# Redesigning a minibinder against a JAB domain-containing protein

The starting design is a 75-residue minibinder that lays two helices against a JAB domain-containing protein from Bacillaceae. All structures and effects on binding described here come from calculation, not experiment.

Target sequence: MSAKRILSAFGLASHIRRYKKDEGYIVRSPEDAAKFFNDLEGLQQEYFDAIFLNTKNVVISRKNIFKGSLNASIVHPRETFKDAIRLSAASIVVAHNHPSGNANPSREDIEVTKRLSEVGKTVGIELLDHVIIGSGGSFVSMKEKGFV

Starting binder: QETAEEAERRRIYNRLLQAFLEALDRLLYLQERASGPGISAGEKERYARQIRYYKRLLRKLLRIIRAFMRKYFRR

Predicted complex (target, then binder):
């Protein structure tokens, strides 16, 4: 077996792992959610994204819900749950980034999290977590903080 | 190309979704009012009854939407 075949097999294995992640990513922990949203790290603006999960916690879709500073008047449970219904999601996870790199939640982050969590429990499409993406791989799980 | 039947199913789905979203908007409004300062005990109880009504309605509407989607999108 030539070195080219060994390197090709290694590249194929890496490629297969990447495809499986993209095609069937399962969220079982806050770390899984943070890794899925790691592309939000380092952005100059705040993005508020949601992923929609099936009953096996497999990601079926990801959407940017809005762009800009997070506040209760902009993040409407209505729009998030509209998308969840349209996608037949069993549950959702949301994320946003802090351009400062500091993942500590603001009062607005807490308010948005609690509102989405309450609606999710009420309608039966649960918010599993809200992760805040900071710098250097840092993140905060609002579920771990007790706000979900 | 969309058939007349598919257009009707999409219209019905959109009406169901709109009803759900209107009920959700109402629930959110009532919850904000019920948590506001200066409401009487009688007002608080009236909000609580309305909140319970809309919670039940939302769950019912979601069941209907999900049943509709299974019937017409199961293939």
């Amino acid at each position: 077996m030539s070195a080219k075949r060994i390197l090709s097999a290694f590249g194929l294995a890496s490629h297969i792992r990447r495809y499986k992640k993209d095609e069937g990513y399962i969220v079982r922990s806050p770390e899984d959610a943070a890794k899925f949203f790691n592309d939000l790290e380092g952005l100059q603006q705040e993005y508020f994204d949601a992923i929609f999960l099936n009953t096996k916690n497999v990601v079926i879709s990801r959407k940017n819900i809005f762009k800009g500073s997070l506040n209760a008047s902009i993040v409407h449970p209505r729009e998030t749950f509209k998308d969840a219904i349209r996608l037949s999601a069993a549950s959702i996870v949301v994320a946003h980034n802090h351009p400062s790199g500091n993942a500590n939640p603001s009062r607005e982050d807490i308010e948005v999290t609690k509102r989405l969590s309450e609606v999710g429990k009420t309608v039966g499409i649960e918010l599993l977590d809200h992760v805040i993406i900071g710098s250097g791989g840092s993140f905060v799980s609002m579920k771990e903080k007790g706000f979900v | 190309q969309e058939t007349a039947e598919e257009a009707e199913r999409r219209r019905i789905y959109n009406r169901l979704l709109q009803a759900f979203l209107e009920a959700l908007d109402r629930l959110l409004y009532l919850q904000e009012r019920a948590s506001g300062p200066g409401i009487s005990a009688g007002e608080k109880e009236r909000y609580a009854r309305q909140i319970r009504y809309y919670k039940r309605l939302l769950r019912k509407l979601l069941r209907i939407i999900r049943a509709f989607m299974r019937k017409y999108f199961r293939r």

On the binder's first helix, Leu17, Phe20, Leu21, Leu24 and Leu28 cover a surface that includes target Pro77, Arg78, Ile85 and Val123, while Asp25 forms a salt bridge with target Arg78. The second helix adds Leu58, Leu62 and Ile65 to the hydrophobic face, with Lys55 and Arg59 making polar contacts. Target residues are always labelled as such; all others belong to the binder. Each round alters the parent, the best design so far.

1. Leu21Gly and Leu58Tyr replace leucines that rest on target Arg78 and Lys82 and on target Val123, respectively. The variant is a far poorer predicted binder, with no reliable placement on the target. The larger, more polar tyrosine may fit badly against the valine, although the two swaps are not tested separately.

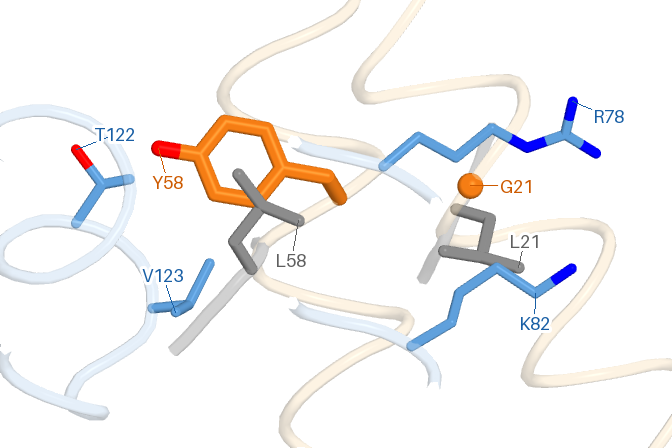
Leu58Tyr and Leu21Gly are shown with old side chains in gray, new ones in orange, and target Arg78, Lys82, Thr122 and Val123 in blue. These views use one predicted model apiece and draw its polar contacts as dashes; some don't hold up in repeat predictions, and the text doesn't count them.

2. This round combines Tyr13Arg, Phe20Gln, Leu28Val and Leu58Lys. Tyr13 is peripheral, Phe20 and Leu58 share target Val123, and Leu28 meets target Pro77. The swaps are predicted to destabilize the complex greatly, and no clear binding mode emerges. Putting polar groups over a hydrophobic patch is a likely cause.

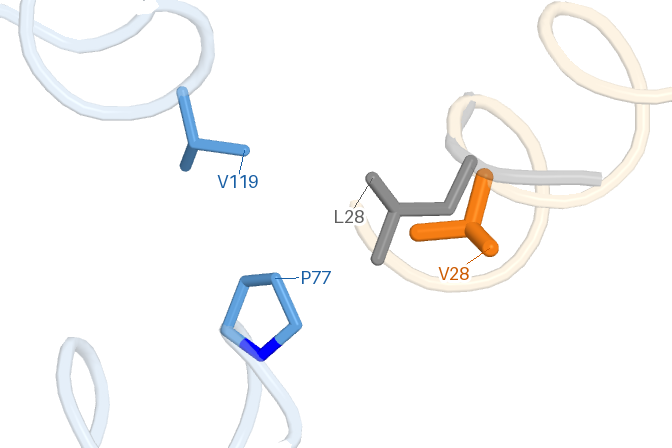
Leu28Val is overlaid on the parent's pose near target Pro77 and Val119.

3. Met69Lys changes a residue that only grazes target Ile85, Arg86 and Ser88, and Arg75Gln changes the free end of the chain. The result is a better predicted binder and becomes the parent. Lys69 hydrogen-bonds to target Ser88 and the backbone of target Ile85 and Arg86, while Gln75 makes no lasting contact. The gain probably comes from the lysine's amino group, which can donate hydrogen bonds to exposed carbonyls as a methionine side chain cannot.

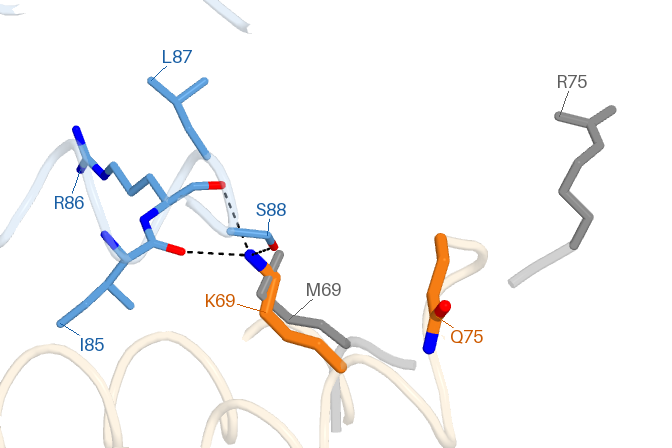
Met69Lys and Arg75Gln are shown with target residues Ile85 through Ser88.

4. Next come Leu17Asn, Phe20Leu, Leu28Lys and Lys69Arg. Leu17, Phe20 and Lys69 converge on target Ile85, and Leu28 lies against target Ile74 and Pro77. A far poorer predicted binder results, with no dependable pose. Polar replacements for two leucines, together with the loss of a ring, plausibly remove too much hydrophobic surface.

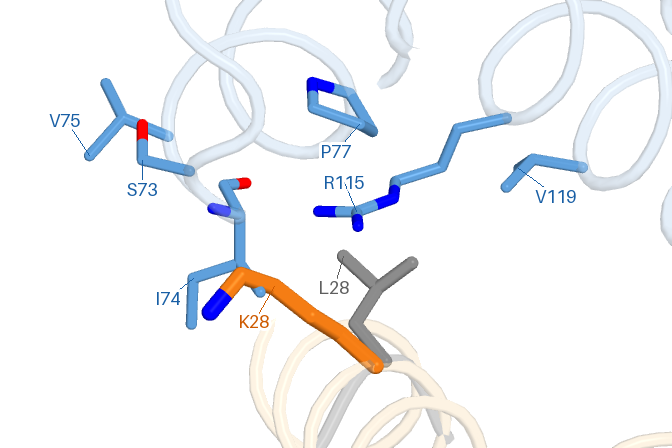
Leu28Lys is superimposed on the parent's pose near target Ile74, Pro77, Arg115 and Val119.

5. The swaps are Tyr13Phe, Leu17His, Leu28Gln and Arg59Lys. Tyr13 skims target Ile85, Leu17 presses on it, Leu28 covers target Ile74 and Pro77, and Arg59 bonds to the backbone of target Thr122. The set is predicted to destabilize the complex. Phe13 gains packing and His17 bonds to the backbone of target Lys82, but Lys59 lacks the arginine's hydrogen bond and Leu62 leaves target Ile85. The new contacts apparently do not repay the losses.

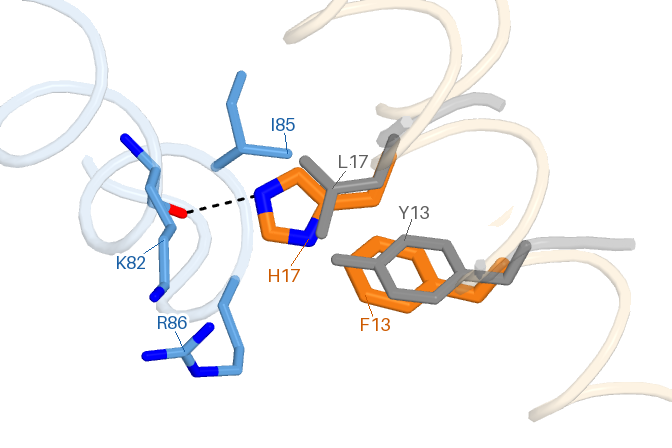
Leu17His and Tyr13Phe appear beside target Lys82, Ile85 and Arg86.

6. Leu17Val, Leu62Phe and Ile65Met alter three residues around target Ile85, and Leu21Lys alters the one on target Arg78 and Lys82. This is a much poorer predicted binder, and its position is uncertain. Reshaped side chains may spoil the fit around the isoleucine, and the lysine brings positive charge toward two basic residues.

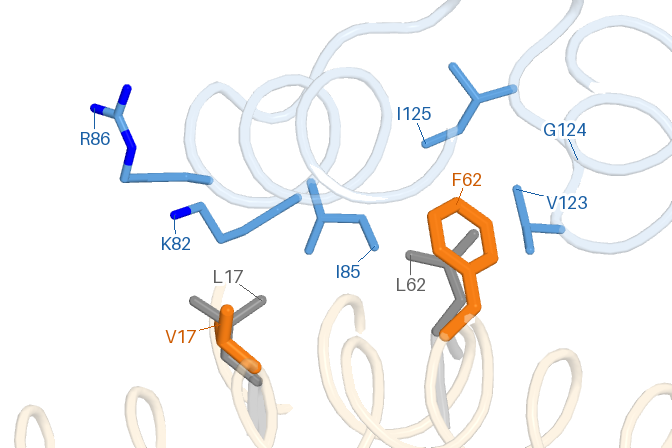
Leu62Phe and Leu17Val are drawn with target Lys82, Ile85, Val123 and Ile125.

7. Glu5Arg, Leu24Val, Leu27Phe and Gln31Asn are made together. Leu24 contacts target Val119, Gln31 brushes target Glu118, and the other two have no steady partner. The combination is predicted to stabilize the complex, and all four swaps pass into the parent. Phe27 now spreads over target Glu118, Val119 and Thr122, while Val24 keeps the leucine's contact. Leu28 also reaches target Val119 and Glu32 pairs with target Arg115, although Lys55 loses its salt bridge to target Glu118. The broad aromatic ring is the likeliest contributor, covering surface that Leu27 did not.

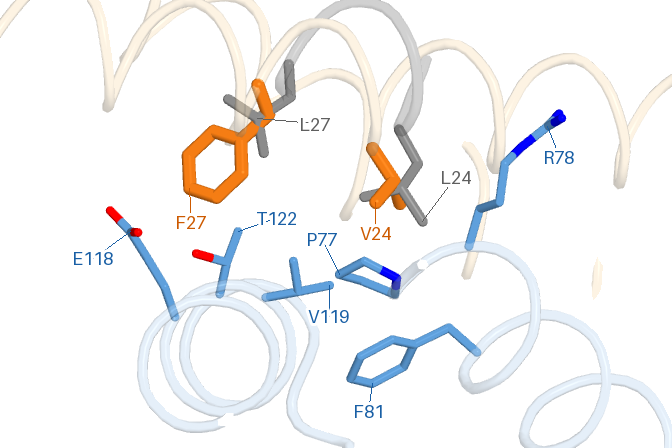
Leu24Val and Leu27Phe are shown with target Pro77, Phe81, Glu118, Val119 and Thr122.

8. Four conservative swaps follow: Glu22Asp, Asp25Asn, Arg66Lys and Lys69Arg. Glu22 and Arg66 make only glancing contacts, Asp25 pairs with target Arg78, and Lys69 holds its hydrogen bonds. The variant is a poorer predicted binder. Asp22 takes over the salt bridge that neutral Asn25 cannot make, and Arg69 misses the backbone of target Arg86. The exact placement of a charged group seems to matter here.

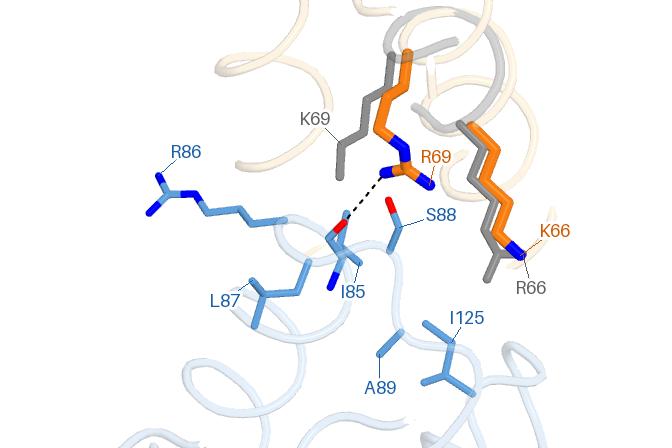
Lys69Arg and Arg66Lys appear with target Ile85, Arg86, Ser88, Ala89 and Ile125.

9. Phe27Leu replaces the ring on target Glu118, Val119 and Thr122, and Lys69Gln replaces the donor to target Ile85, Arg86 and Ser88. Together they are predicted to destabilize the complex. Leu27 scarcely reaches target Thr122, and Gln69 keeps only the bond to target Ile85. Either loss could explain the result, despite a new bond from Arg66 to the backbone of target Ala89.

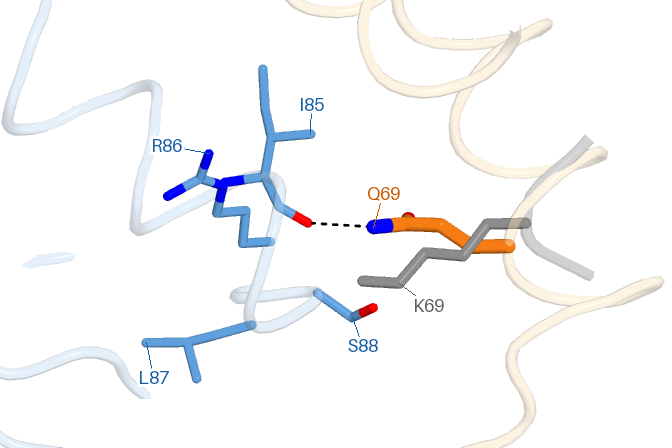
Lys69Gln is drawn beside target residues Ile85 through Ser88.

10. Phe27Met changes the same ring, this time with Ile65Arg at a position now lightly touching target Ile85. The outcome is a far poorer predicted binder that cannot be placed with confidence. A long, charged side chain beside the hydrophobic cluster may be disruptive, adding to any cost of losing the ring.

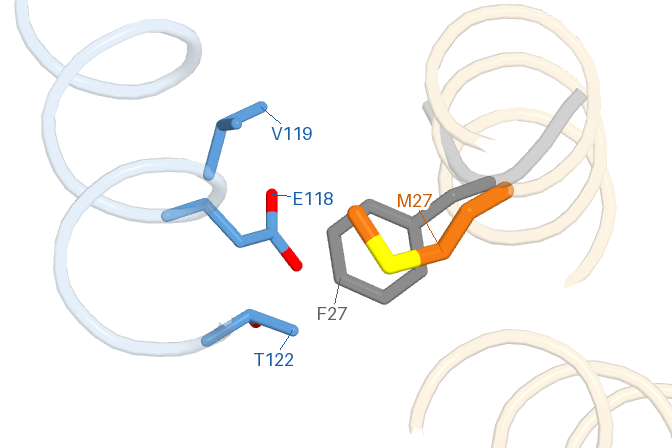
Phe27Met is laid onto the parent's pose with target Glu118, Val119 and Thr122.

11. This round makes Leu17Val, Phe20Val, Glu22Tyr and Val24Ala. Leu17 and Phe20 sit on target Ile85, Glu22 grazes target Arg78, and Val24 meets target Val119. Strong destabilization of the complex is predicted, with no settled pose. Shortening three packing residues at once probably leaves the first helix unable to fill the interface.

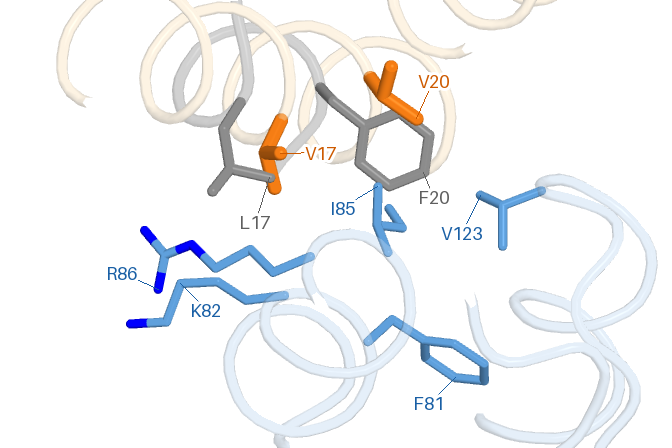
Leu17Val and Phe20Val are shown with target Phe81, Lys82, Ile85 and Val123.

12. Gln18Arg and Leu21His both lie near target Arg78, which Gln18 hardly reaches and Leu21 rests against, along with target Lys82. The pair gives a much poorer predicted binder with no trustworthy pose. Charge repulsion from the new arginine and an awkward fit of the rigid histidine are both possible.

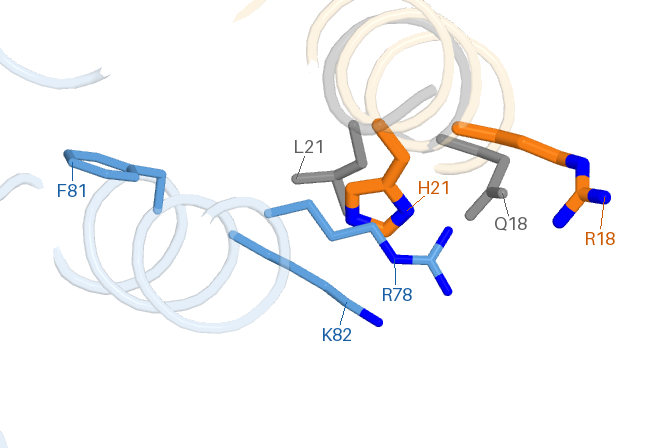
Leu21His and Gln18Arg appear near target Arg78, Phe81 and Lys82.

13. Phe20Val is combined with Glu22Met, Asn31Tyr and Arg66Gln. Phe20 spans target Ile85 and Val123, whereas the other three are marginal. These swaps are predicted to destabilize the complex severely. Val20 loses target Val123 and only brushes target Ile85, though Tyr31 gains packing on target Glu118. Valine appears too short to span the patch.

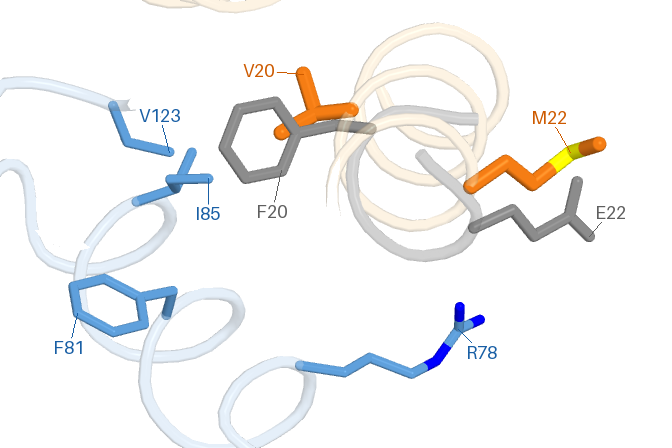
Phe20Val and Glu22Met are drawn with target Arg78, Phe81, Ile85 and Val123.

14. Tyr13His, Gln18His and Glu22Ser change three fringe residues, while Leu21Glu changes the leucine on target Arg78 and Lys82. The design is a far poorer predicted binder. Glu21 forms salt bridges with both basic residues, but Val24 and Phe27 lose target Val119, and Phe27 also loses target Glu118. Salt bridges, which must compete with water, seem a poor exchange for that packing.

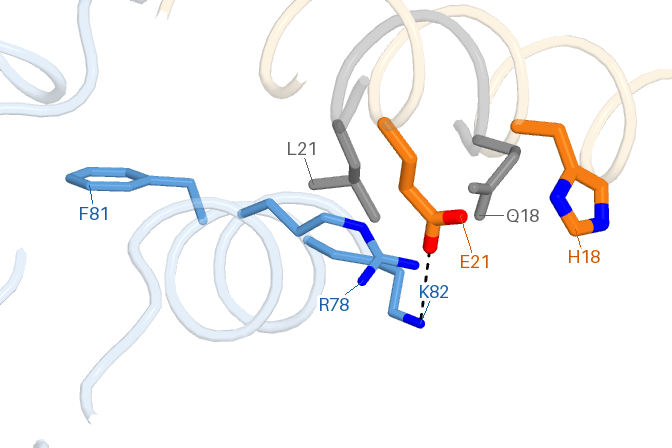
Leu21Glu and Gln18His are shown beside target Arg78, Phe81 and Lys82.

15. Here the swaps are Phe27Met, Arg59Gln, Arg66Lys and Lys69Arg. Phe27 and Arg59 both contact target Thr122, Arg66 is peripheral, and Lys69 bonds around target Ser88. A poorer predicted binder emerges. Gln59 preserves the backbone hydrogen bond, but Met27 retains only target Val119 and Arg69 again misses target Arg86. These losses probably outweigh gains such as the restored Lys55 salt bridge.

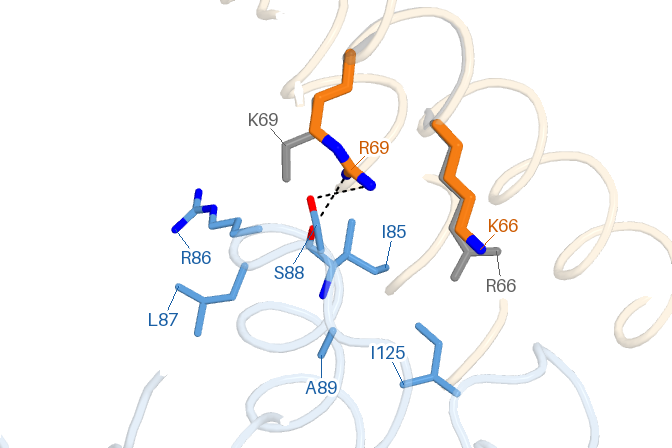
Lys69Arg and Arg66Lys are drawn near target Ile85, Arg86, Ser88 and Ala89.

16. Leu21Tyr and Lys55Ile replace the residues lying on target Arg78 and Lys82 and on target Thr122, respectively. They are predicted to destabilize the complex greatly, leaving no convincing arrangement. Position 21 may lack room for a ring, although a cost from Ile55 cannot be excluded.

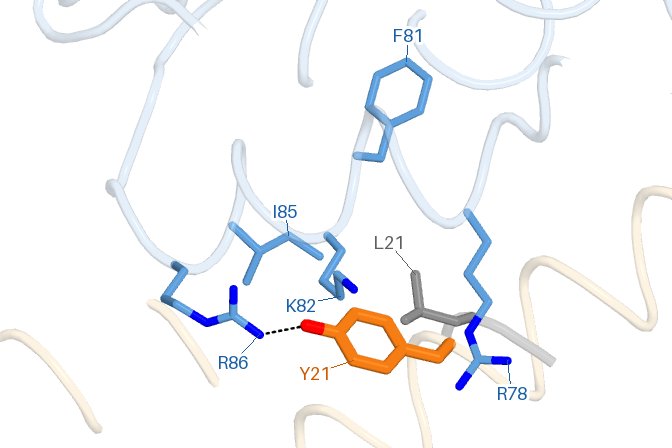
Leu21Tyr appears with target Arg78, Phe81, Lys82, Ile85 and Arg86.

17. Leu21Gly removes the side chain on target Arg78 and Lys82, and Ser35Asp changes a residue with no steady contact. This variant is a better predicted binder and becomes the parent. Gly21 makes little contact and Asp35 no lasting one, but Phe20 now reaches target Phe81 and Val24 reaches target Pro77 and Arg78, while Leu62 loses target Ile125. Removing bulk may let the first helix settle closer, offsetting glycine's usual cost in a helix. The result also suggests that Leu58Tyr was the main liability in round 1.

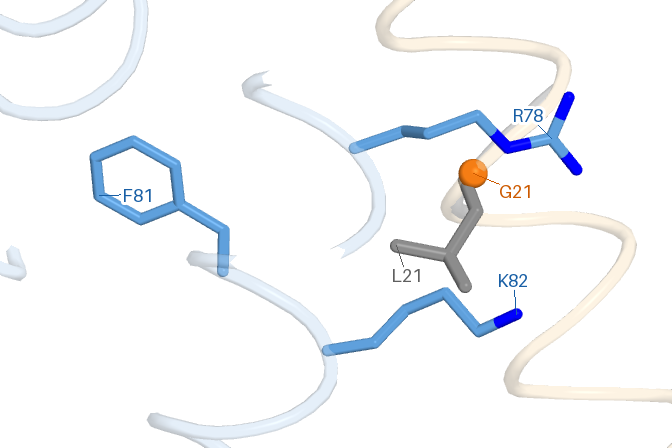
Leu21Gly is shown with target Arg78, Phe81 and Lys82.

18. Phe20Leu and Phe27Met replace the rings on target Phe81, Ile85 and Val123 and around target Val119. With them come Asn31Arg, at a light contact with target Glu118, and Lys69Glu, at the hydrogen bonds around target Ser88. The set is predicted to destabilize the complex. Arg31 and Lys55 pair with target Glu118, but Leu20 keeps only target Ile85, Met27 loses target Thr122, and Glu69 makes none of the lysine's bonds. Again, added salt bridges apparently fail to compensate.

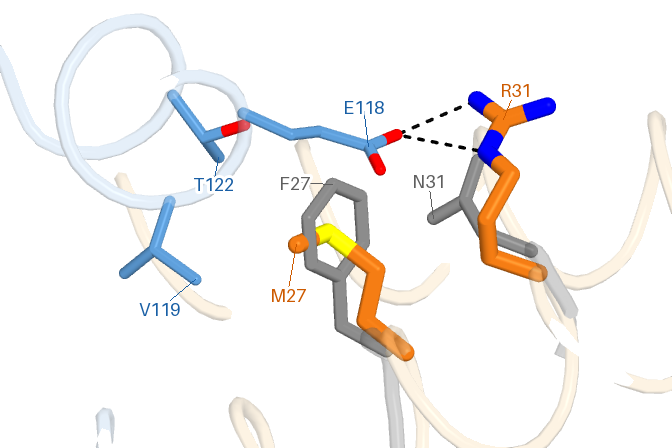
Phe27Met and Asn31Arg appear beside target Glu118, Val119 and Thr122.

19. Tyr13Phe removes a hydroxyl from a residue skimming target Ile85 and Arg86, and Phe20Tyr adds one to the ring on target Phe81, Ile85 and Val123. The result is a far poorer predicted binder. Tyr20 bonds to the backbone of target Val123 but keeps its packing only on target Ile85; Phe13 has no steady contact, and Leu17 and Leu28 each lose one. Accommodating the hydroxyl may displace the ring and its helix.

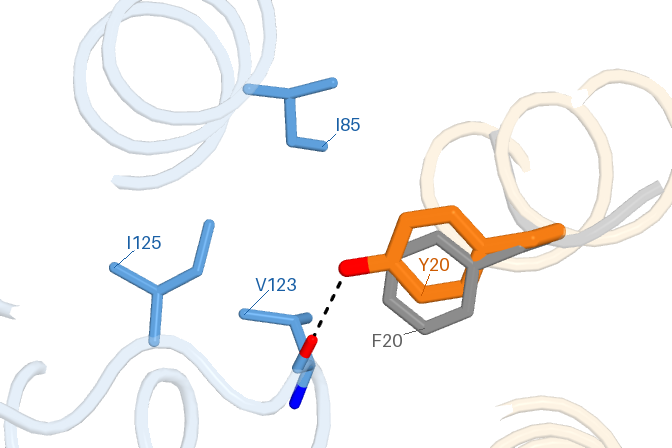
Phe20Tyr is shown with target Ile85, Val123 and Ile125, with the parent laid onto the variant's pose.

The best design is the one from round 17, a far better predicted binder than the start, with a confidently modelled interface. It carries Glu5Arg, Leu21Gly, Leu24Val, Leu27Phe, Gln31Asn, Ser35Asp, Met69Lys and Arg75Gln.

Final binder: QETAREAERRRIYNRLLQAFGEAVDRFLYLNERADGPGISAGEKERYARQIRYYKRLLRKLLRIIRAFKRKYFRQ

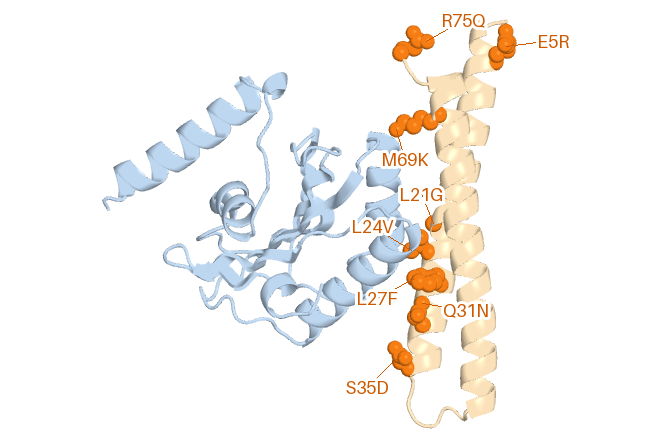
The final complex shows the target in pale blue and the binder in pale orange, with side chains that differ from the start as orange spheres.

Against this target, the predictions favor a continuous, closely fitted hydrophobic face. Leu17, Phe20, Leu58 and Leu62 cover the patch around target Ile85 and Val123, while Val24, Phe27 and Leu28 surround target Val119. Phenylalanine is preferred at both 20 and 27, and glycine at 21 appears to make room for neighboring residues to pack. At the edges, the favored design pairs acidic Asp25 and Glu32 with target Arg78 and Arg115, and offers the target's backbone hydrogen bonds from Arg59 and Lys69.

Because every round combines swaps, preferences at single positions remain inferences. With that caution, the predictions disfavor smaller or hydroxylated residues at 20, rings or charges at 21, replacements for Lys69, and polar side chains within the hydrophobic face. They also disfavor gaining a salt bridge or hydrogen bond at the expense of that face's packing.